A tyrosine on one helix of the CARD domain of human caspase recruitment domain-containing protein 14 meets all three heavy-chain binding loops of our starting antibody Fv. Every structure and binding effect here is a model's prediction, not an experimental finding.

Target: DEETLWEMMESHRHRIVRCICPSRLTPYLRQAKVLCQLDEEEVLHSPRLTNSAMRAGHLLDLLKTRGKNGAIAFLESLKFHNPDVYTLVTGLQ

Starting antibody: VH: EVQLVQSGAEVKKPGESLKISCKGSGYTLTDYMIGWVRQMPGKGLEWMGIIALFDSVARYSPSFQGQVTISADKSITTAYLQWSSLKASDTAMYYCARDDLFSSVAFDHWGQGTLVTVSS VL: DIVMTQTPLSSPVTLGQPASISCRSSQSLEIGGFLRYLYWLQQRPGQPPRLLIYEVKKRASGVPDRFSGSGAGTDFTLKISRVEAEDVGVYYCMQDLVIPYTFGGGTKVEIK

Computed backbone of the complex, before any changes:
Amino acid sequence: DEETLWEMMESHRHRIVRCICPSRLTPYLRQAKVLCQLDEEEVLHSPRLTNSAMRAGHLLDLLKTRGKNGAIAFLESLKFHNPDVYTLVTGLQ
Amino acid sequence: EVQLVQSGAEVKKPGESLKISCKGSGYTLTDYMIGWVRQMPGKGLEWMGIIALFDSVARYSPSFQGQVTISADKSITTAYLQWSSLKASDTAMYYCARDDLFSSVAFDHWGQGTLVTVSS
Amino acid sequence: DIVMTQTPLSSPVTLGQPASISCRSSQSLEIGGFLRYLYWLQQRPGQPPRLLIYEVKKRASGVPDRFSGSGAGTDFTLKISRVEAEDVGVYYCMQDLVIPYTFGGGTKVEIK
């Protein structure tokens, strides 16, 4: 369920924020309709987010407000763009 | 209505190059991916790889990595499958299929197939 | 790679009788309690494949309700409640949980 997916991802947050590139993922997340253009601008361009890890962390926090669709879309974007992170987070071989 | 139209059948000799195409039409074409599937004569389906049209990023099955090139031209909503040097074992039917990045309704539209025959 | 194993290889069926096709994956297709990465395709003779079932049990648009999918974990089933002549063809399961996506070997349904 949704809670289980977010627990799974949160348990690997340090790896996620270190390894993902938000600018490569946000276009997919917009296509999935879990982010709007303003969300993307905030994640990528907010002056309060001064490094990649902060942007990645904010992205994750935003997606948590989008329910299971946020979690599923994030996992699908990892599958395509960060397969090693996807494998780690999901526990797949 | 979404349609995927593939280029026509090809008869080639070993060592020749080939590029076949899959042109999409319909609503919101840049929102999806195009996958390529091989079906050797009398055999089942094999997934070859997939490409996102909007940024041209491709991912390959390990069995096909380095054997083919998957590319796209989003301005004409077309994906391509390409060999630099064909082998007789490349003789097969090749299908393209739509994969929606977010939606669980994947492979809901398939091209008609392109028969590639490679013989001396 | 996730290996998808289908049984039977061939399923000759009398018109109007049920058919049942099994698909087993080499690892669970379930993530976080979600079971969405299993599809069934139909390929009629001389035609491209066609989506029948997505998310294990959801029928694609235009697919009659005599087709049903079920399963969990590693074991999945496609059932045709009453086989019609138009159901002749090869049926494939497929997973998209992990790249590379993989298909089962196929099950040929034919009228005896």

That tyrosine is Tyr28. Antibody residues carry HC (heavy chain) or LC (light chain), numbered sequentially along each chain; unprefixed residues belong to the target. Each variant is compared with the parent sequence, the best design so far.

## Variant 1: Both CDR3 loops

Do HC L101P and LC D96G make the antibody less sticky?

Result: No, it is predicted to be slightly stickier, and both substitutions carry forward. HC Pro101 gives up leucine's Tyr28 contact, but HC Phe102 now reaches Tyr28 and Glu76, perhaps compensating. LC Gly96 keeps the backbone hydrogen bond to Lys79, which needs no side chain.

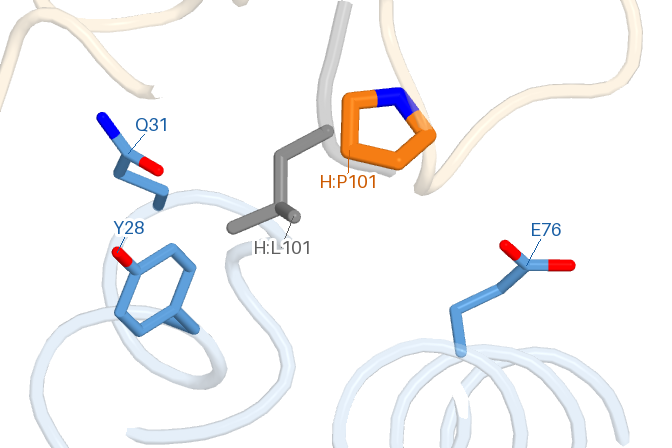
HC L101P near Tyr28, Gln31 and Glu76, with the old side chain gray, the new orange and target residues blue. Dashes in these pictures mark polar contacts in a single prediction; the discussion ignores those that don't recur across predictions.

## Variant 2: Trading rings

How do HC F102Q and LC I31Y change binding?

Result: They severely erode predicted binding. In the parent sequence, HC Phe102 covers Tyr28, Ala32, Ala73 and Glu76, while LC Ile31 meets Met8 and Thr90. The variant cannot be placed reliably, leaving the cause unclear.

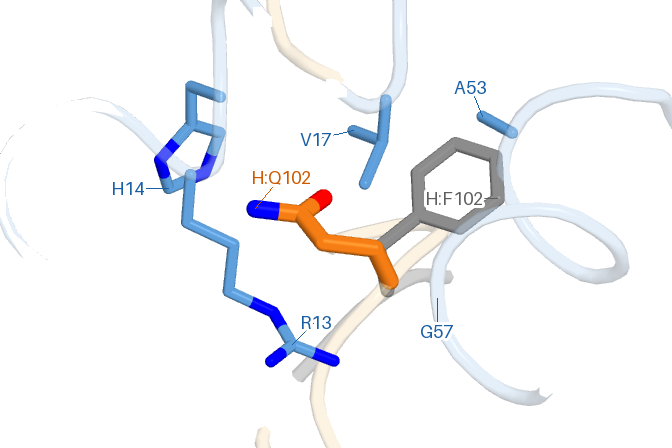
HC F102Q near Arg13, His14 and Val17, with the old antibody overlaid on the new pose.

## Variant 3: Both CDR1 loops

Are HC M33L and LC F34I likely to strengthen binding?

Result: No, they are expected to weaken it slightly. HC Leu33 retains Tyr28 and Phe80, and LC Ile34 trades Asp1 for Ile72. The cost may lie with HC Phe102, which loses Tyr28, Ala73 and Glu76.

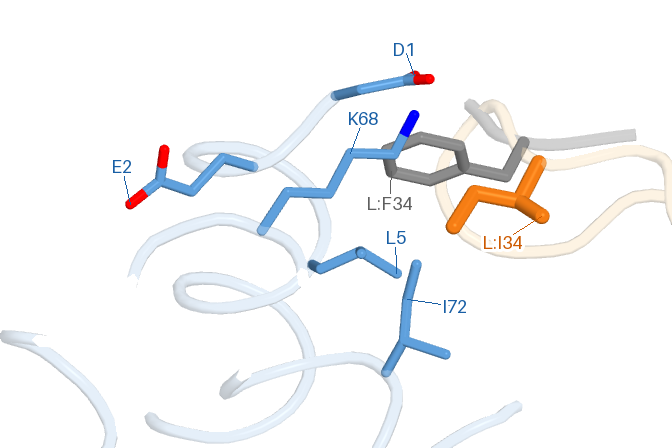
LC F34I beside Asp1, Leu5, Lys68 and Ile72.

## Variant 4: Across the light chain

Do LC Q27L, F34I and Y101D favor binding or disfavor it?

Result: They disfavor it in the model. LC Ile34 reaches Ile72 but loses Leu5 and Lys68. LC Asp101 forms no steady salt bridge with Lys79, which the tyrosine grazes, so its charge may go unrewarded.

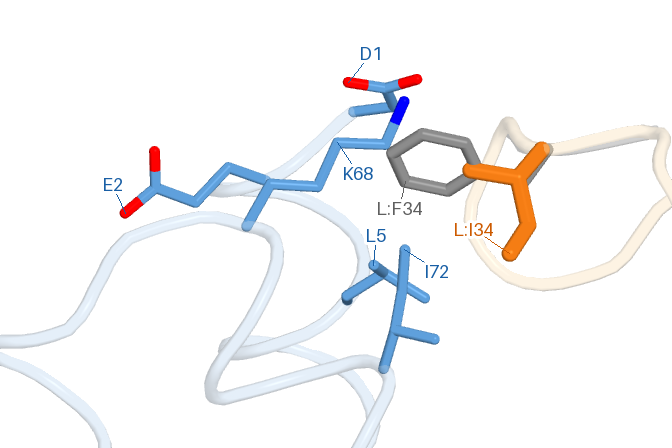
LC F34I with Leu5, Lys68 and Ile72.

## Variant 5: Changing sizes

Is binding impaired by LC I31V, F34N and G96Y?

Result: Yes, predicted binding is badly impaired. The substitutions alter residues touching Met8, Leu5 and Lys79, respectively. Lost hydrophobic surface or crowding could matter, but no dependable pose emerges to tell us.

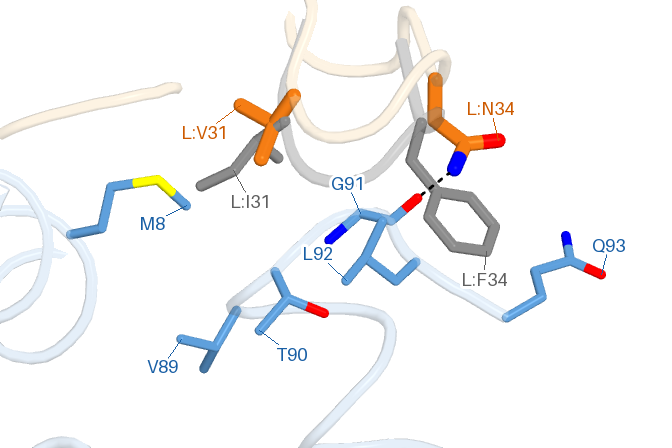
LC I31V and F34N near Met8, Thr90 and Leu92, with the old antibody overlaid on the new pose.

## Variant 6: Branched side chains

With HC F102T, LC G32L and LC F34I, is the antibody less sticky?

Result: No, it is modelled as about equally sticky. Replacing the phenylalanines leaves HC Thr102 against just Ala32 and LC Ile34 against Leu5. LC Leu32 exchanges glycine's backbone bond to Asp1 for hydrophobic contact with Leu5 and Met8, possibly offsetting those losses. The parent sequence stays.

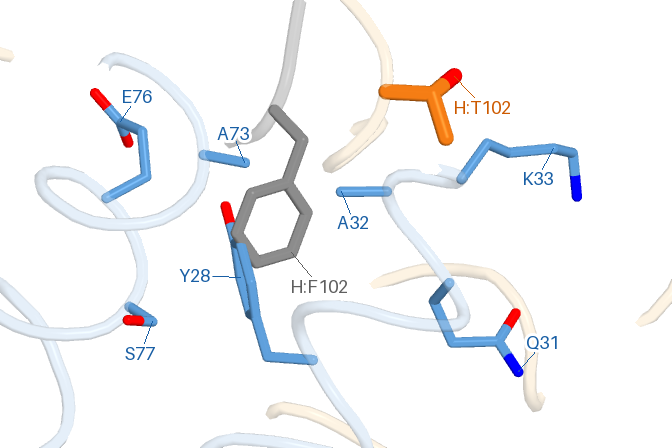
HC F102T among Tyr28, Ala32, Ala73 and Glu76.

## Variant 7: Arginine, alanine, phenylalanine

What do HC P101R, LC F34A and LC L97F do to binding?

Result: They probably erode it, according to the model. HC Arg101 reaches Tyr28 and Glu76, and LC Phe97 adds Thr90. However, LC Ala34 seems too short for Leu5 and Lys68, and HC Met33 and HC Phe102 both lose Tyr28.

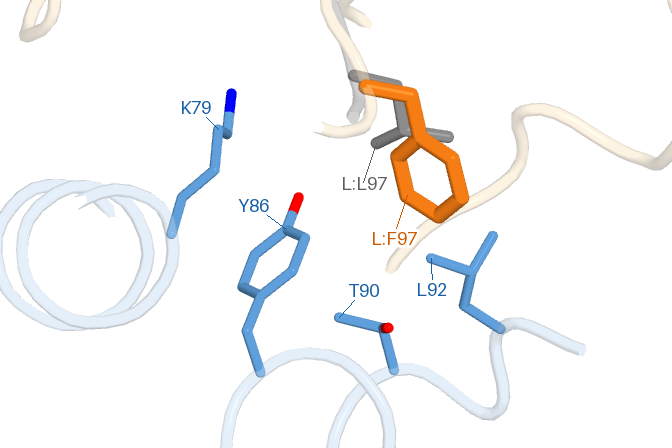
LC L97F near Tyr86, Thr90 and Leu92.

## Variant 8: Isoleucines

Should HC S103I, LC F34I and LC L97I strengthen binding?

Result: No, the prediction is roughly neutral, so none is kept. Both LC isoleucines preserve their predecessors' contacts. HC Ile103 reaches Ile72 and Glu76 where serine has no steady partner, but losses elsewhere, including HC Thr30's bond to Gln31, may cancel that gain.

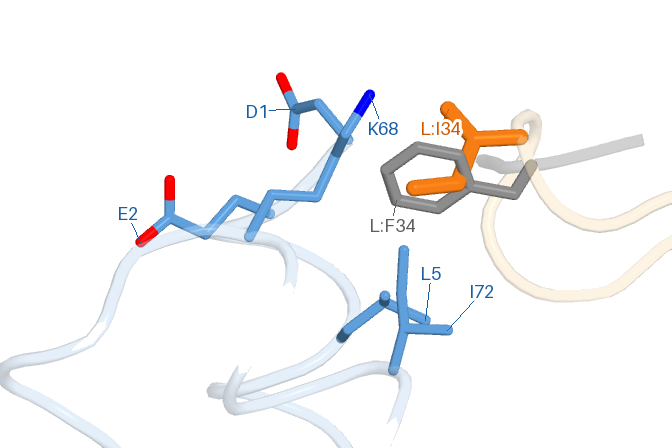
LC F34I alongside Asp1, Leu5 and Lys68.

## Variant 9: Threonine and isomers

Do HC F102T, LC L97I and LC I99L favor or disfavor binding?

Result: They favor predicted binding, and all join the parent sequence. HC Thr102 trades the ring's broad footprint for Ala32 and Lys33, while LC Ile97 retains Tyr86 and Leu92. LC Leu99 shifts from Lys79 to Phe80, which HC Ile50 now touches too. Better burial of Phe80 is plausible, though no substitution can claim sole credit.

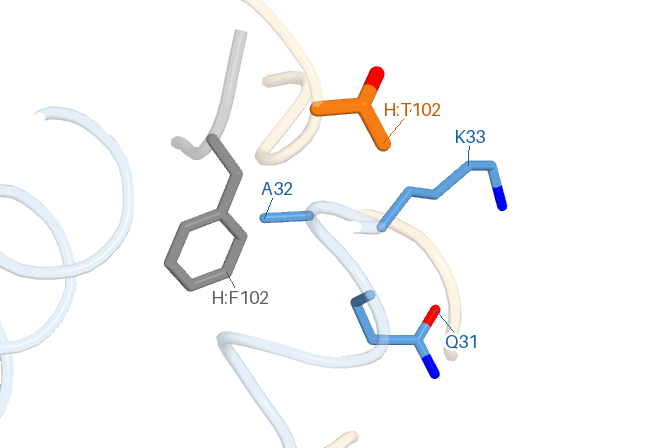
HC F102T near Gln31, Ala32 and Lys33, with the old antibody overlaid on the new pose.

## Variant 10: Light-chain aliphatics

Is binding impaired by LC G32L, F34I and V98L?

Result: No, it is slightly enhanced in the model, and these carry forward. LC Leu32 rests against Thr4, Leu5 and Met8, which glycine only skims, and LC Leu98 closes in on Tyr86. That added nonpolar surface may outweigh LC Ile34 exchanging Asp1, Glu2 and Lys68 for Ile72.

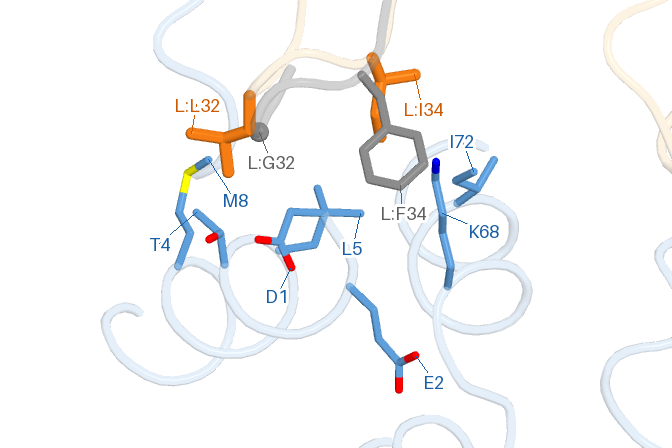
LC F34I and G32L with Thr4, Leu5, Met8 and Ile72.

## Variant 11: Histidine, methionine, aspartate

Do LC Q27H, I34M and I97D make the antibody less sticky?

Result: Yes, it is predicted to be far less sticky. LC Met34 keeps Leu5 and Ile72, but LC His27 loses glutamine's hydrogen bond to the Gln93 backbone. LC Asp97 retains the backbone bond to Tyr86 while losing Leu92; a charge beside that greasy residue is plausibly costly.

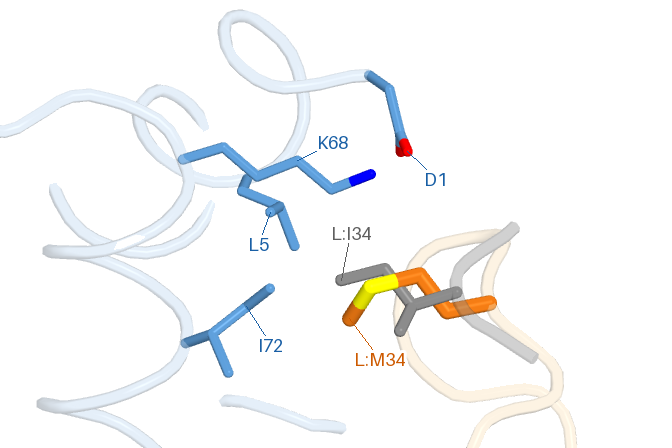
LC I34M beside Leu5 and Ile72.

## Variant 12: Tyrosine in, tyrosine out

How do HC F54Y and LC Y37N change binding?

Result: They erode computed binding. HC Tyr54 keeps Pro27 and hydrogen-bonds to His81, but leaves Tyr28 and Gln31. The shorter LC Asn37 loses tyrosine's hydrogen bond to Glu76. A new salt bridge between HC Asp55 and Arg24 apparently cannot compensate.

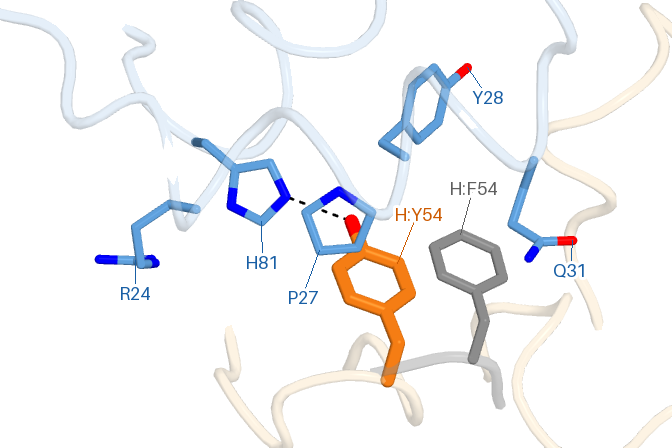
HC F54Y among Pro27, Tyr28, Gln31 and His81.

## Variant 13: Rings and an amide

Are HC M33W, LC Q27N and LC L32Y likely to strengthen binding?

Result: No, they are expected to weaken it. HC Trp33 keeps methionine's partners, Tyr28 and Phe80. LC Asn27 loses the Gln93 hydrogen bond, perhaps for lack of reach, and LC Tyr32 gains Asp1 and Thr90 but abandons Leu5. Either loss could contribute.

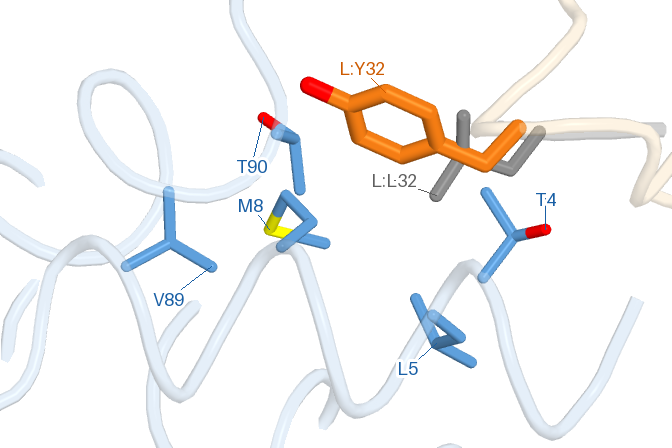
LC L32Y near Thr4, Leu5, Met8 and Thr90.

## Variant 14: Around the rim

Do HC V57I, HC S103P and LC K57S favor binding or disfavor it?

Result: They favor it in the model and enter the parent sequence. None of the replaced residues touches the target steadily. Now HC Ile57 reaches His81 and HC Pro103 lies against Ile72 and Glu76, possibly also stiffening its loop. LC Ser57 still has no steady partner, while HC Asp31 gains a salt bridge to Lys33.

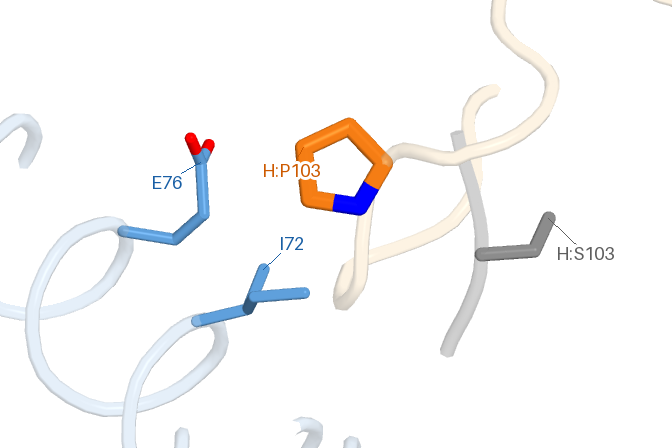
HC S103P beside Ile72 and Glu76.

## Variant 15: Along heavy-chain CDR3

Is binding impaired by HC P101L, T102F and P103Y?

Result: No, predicted binding is roughly preserved, and the parent sequence stays. HC Leu101 matches proline's contacts, HC Phe102 adds Ala32 and Ala73, and HC Tyr103 keeps Ile72 but loses Glu76. The extra bulk seems to bring no net benefit.

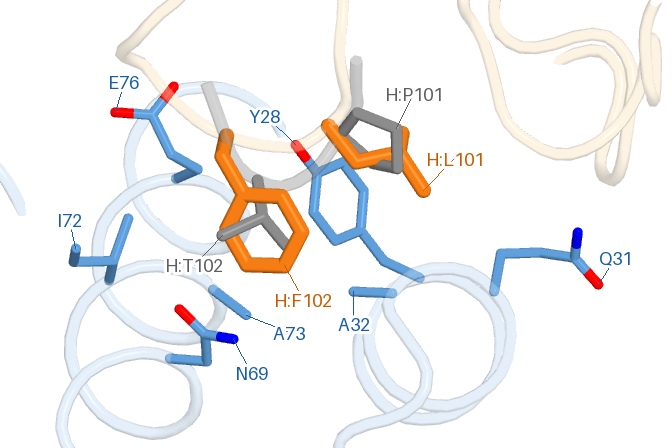
HC P101L and T102F near Tyr28, Ala32, Ile72 and Ala73.

## What the target wants

The best design is variant 14, predicted to bind far better than the start. It carries HC V57I, L101P, F102T and S103P, with LC G32L, F34I, K57S, D96G, L97I, V98L and I99L.

Final antibody: VH: EVQLVQSGAEVKKPGESLKISCKGSGYTLTDYMIGWVRQMPGKGLEWMGIIALFDSIARYSPSFQGQVTISADKSITTAYLQWSSLKASDTAMYYCARDDPTPSVAFDHWGQGTLVTVSS VL: DIVMTQTPLSSPVTLGQPASISCRSSQSLEILGILRYLYWLQQRPGQPPRLLIYEVSKRASGVPDRFSGSGAGTDFTLKISRVEAEDVGVYYCMQGILLPYTFGGGTKVEIK

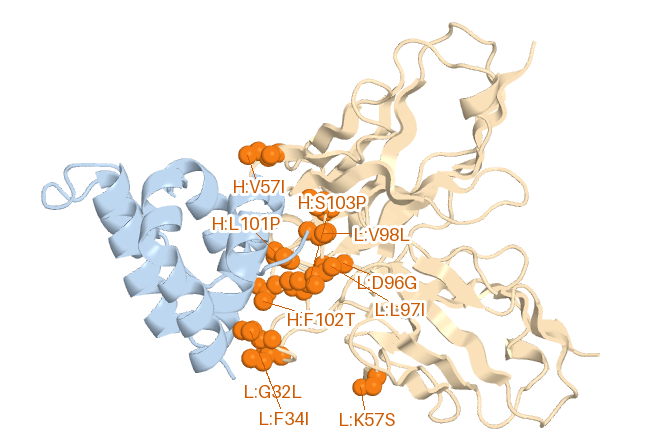
The final complex, with the target pale blue, the antibody pale orange and substituted side chains as orange spheres.

The predictions favor nonpolar cover for Tyr28 and Phe80, supplied by HC Met33, HC Ile50, HC Pro101 and LC Leu99, with HC Phe54 against Pro27 and HC Ile57 against His81. Compact HC Thr102 and HC Pro103 suffice near Ile72. Aliphatic side chains suit LC positions 31, 32 and 34 around Leu5 and Met8, and LC positions 97 and 98 around Tyr86 and Leu92.

Favored polar contacts link HC Asp31 to Lys33, LC Gln27 to Gln93, and both LC Tyr101 and the LC Gly96 backbone to Lys79.

Because substitutions come in groups, individual warnings are tentative. Still, the predictions argue against aspartate at LC 97 or 101, alanine or asparagine at LC 34, tyrosine at LC 31, 32 or 96, glutamine at HC 102, and replacing LC Gln27.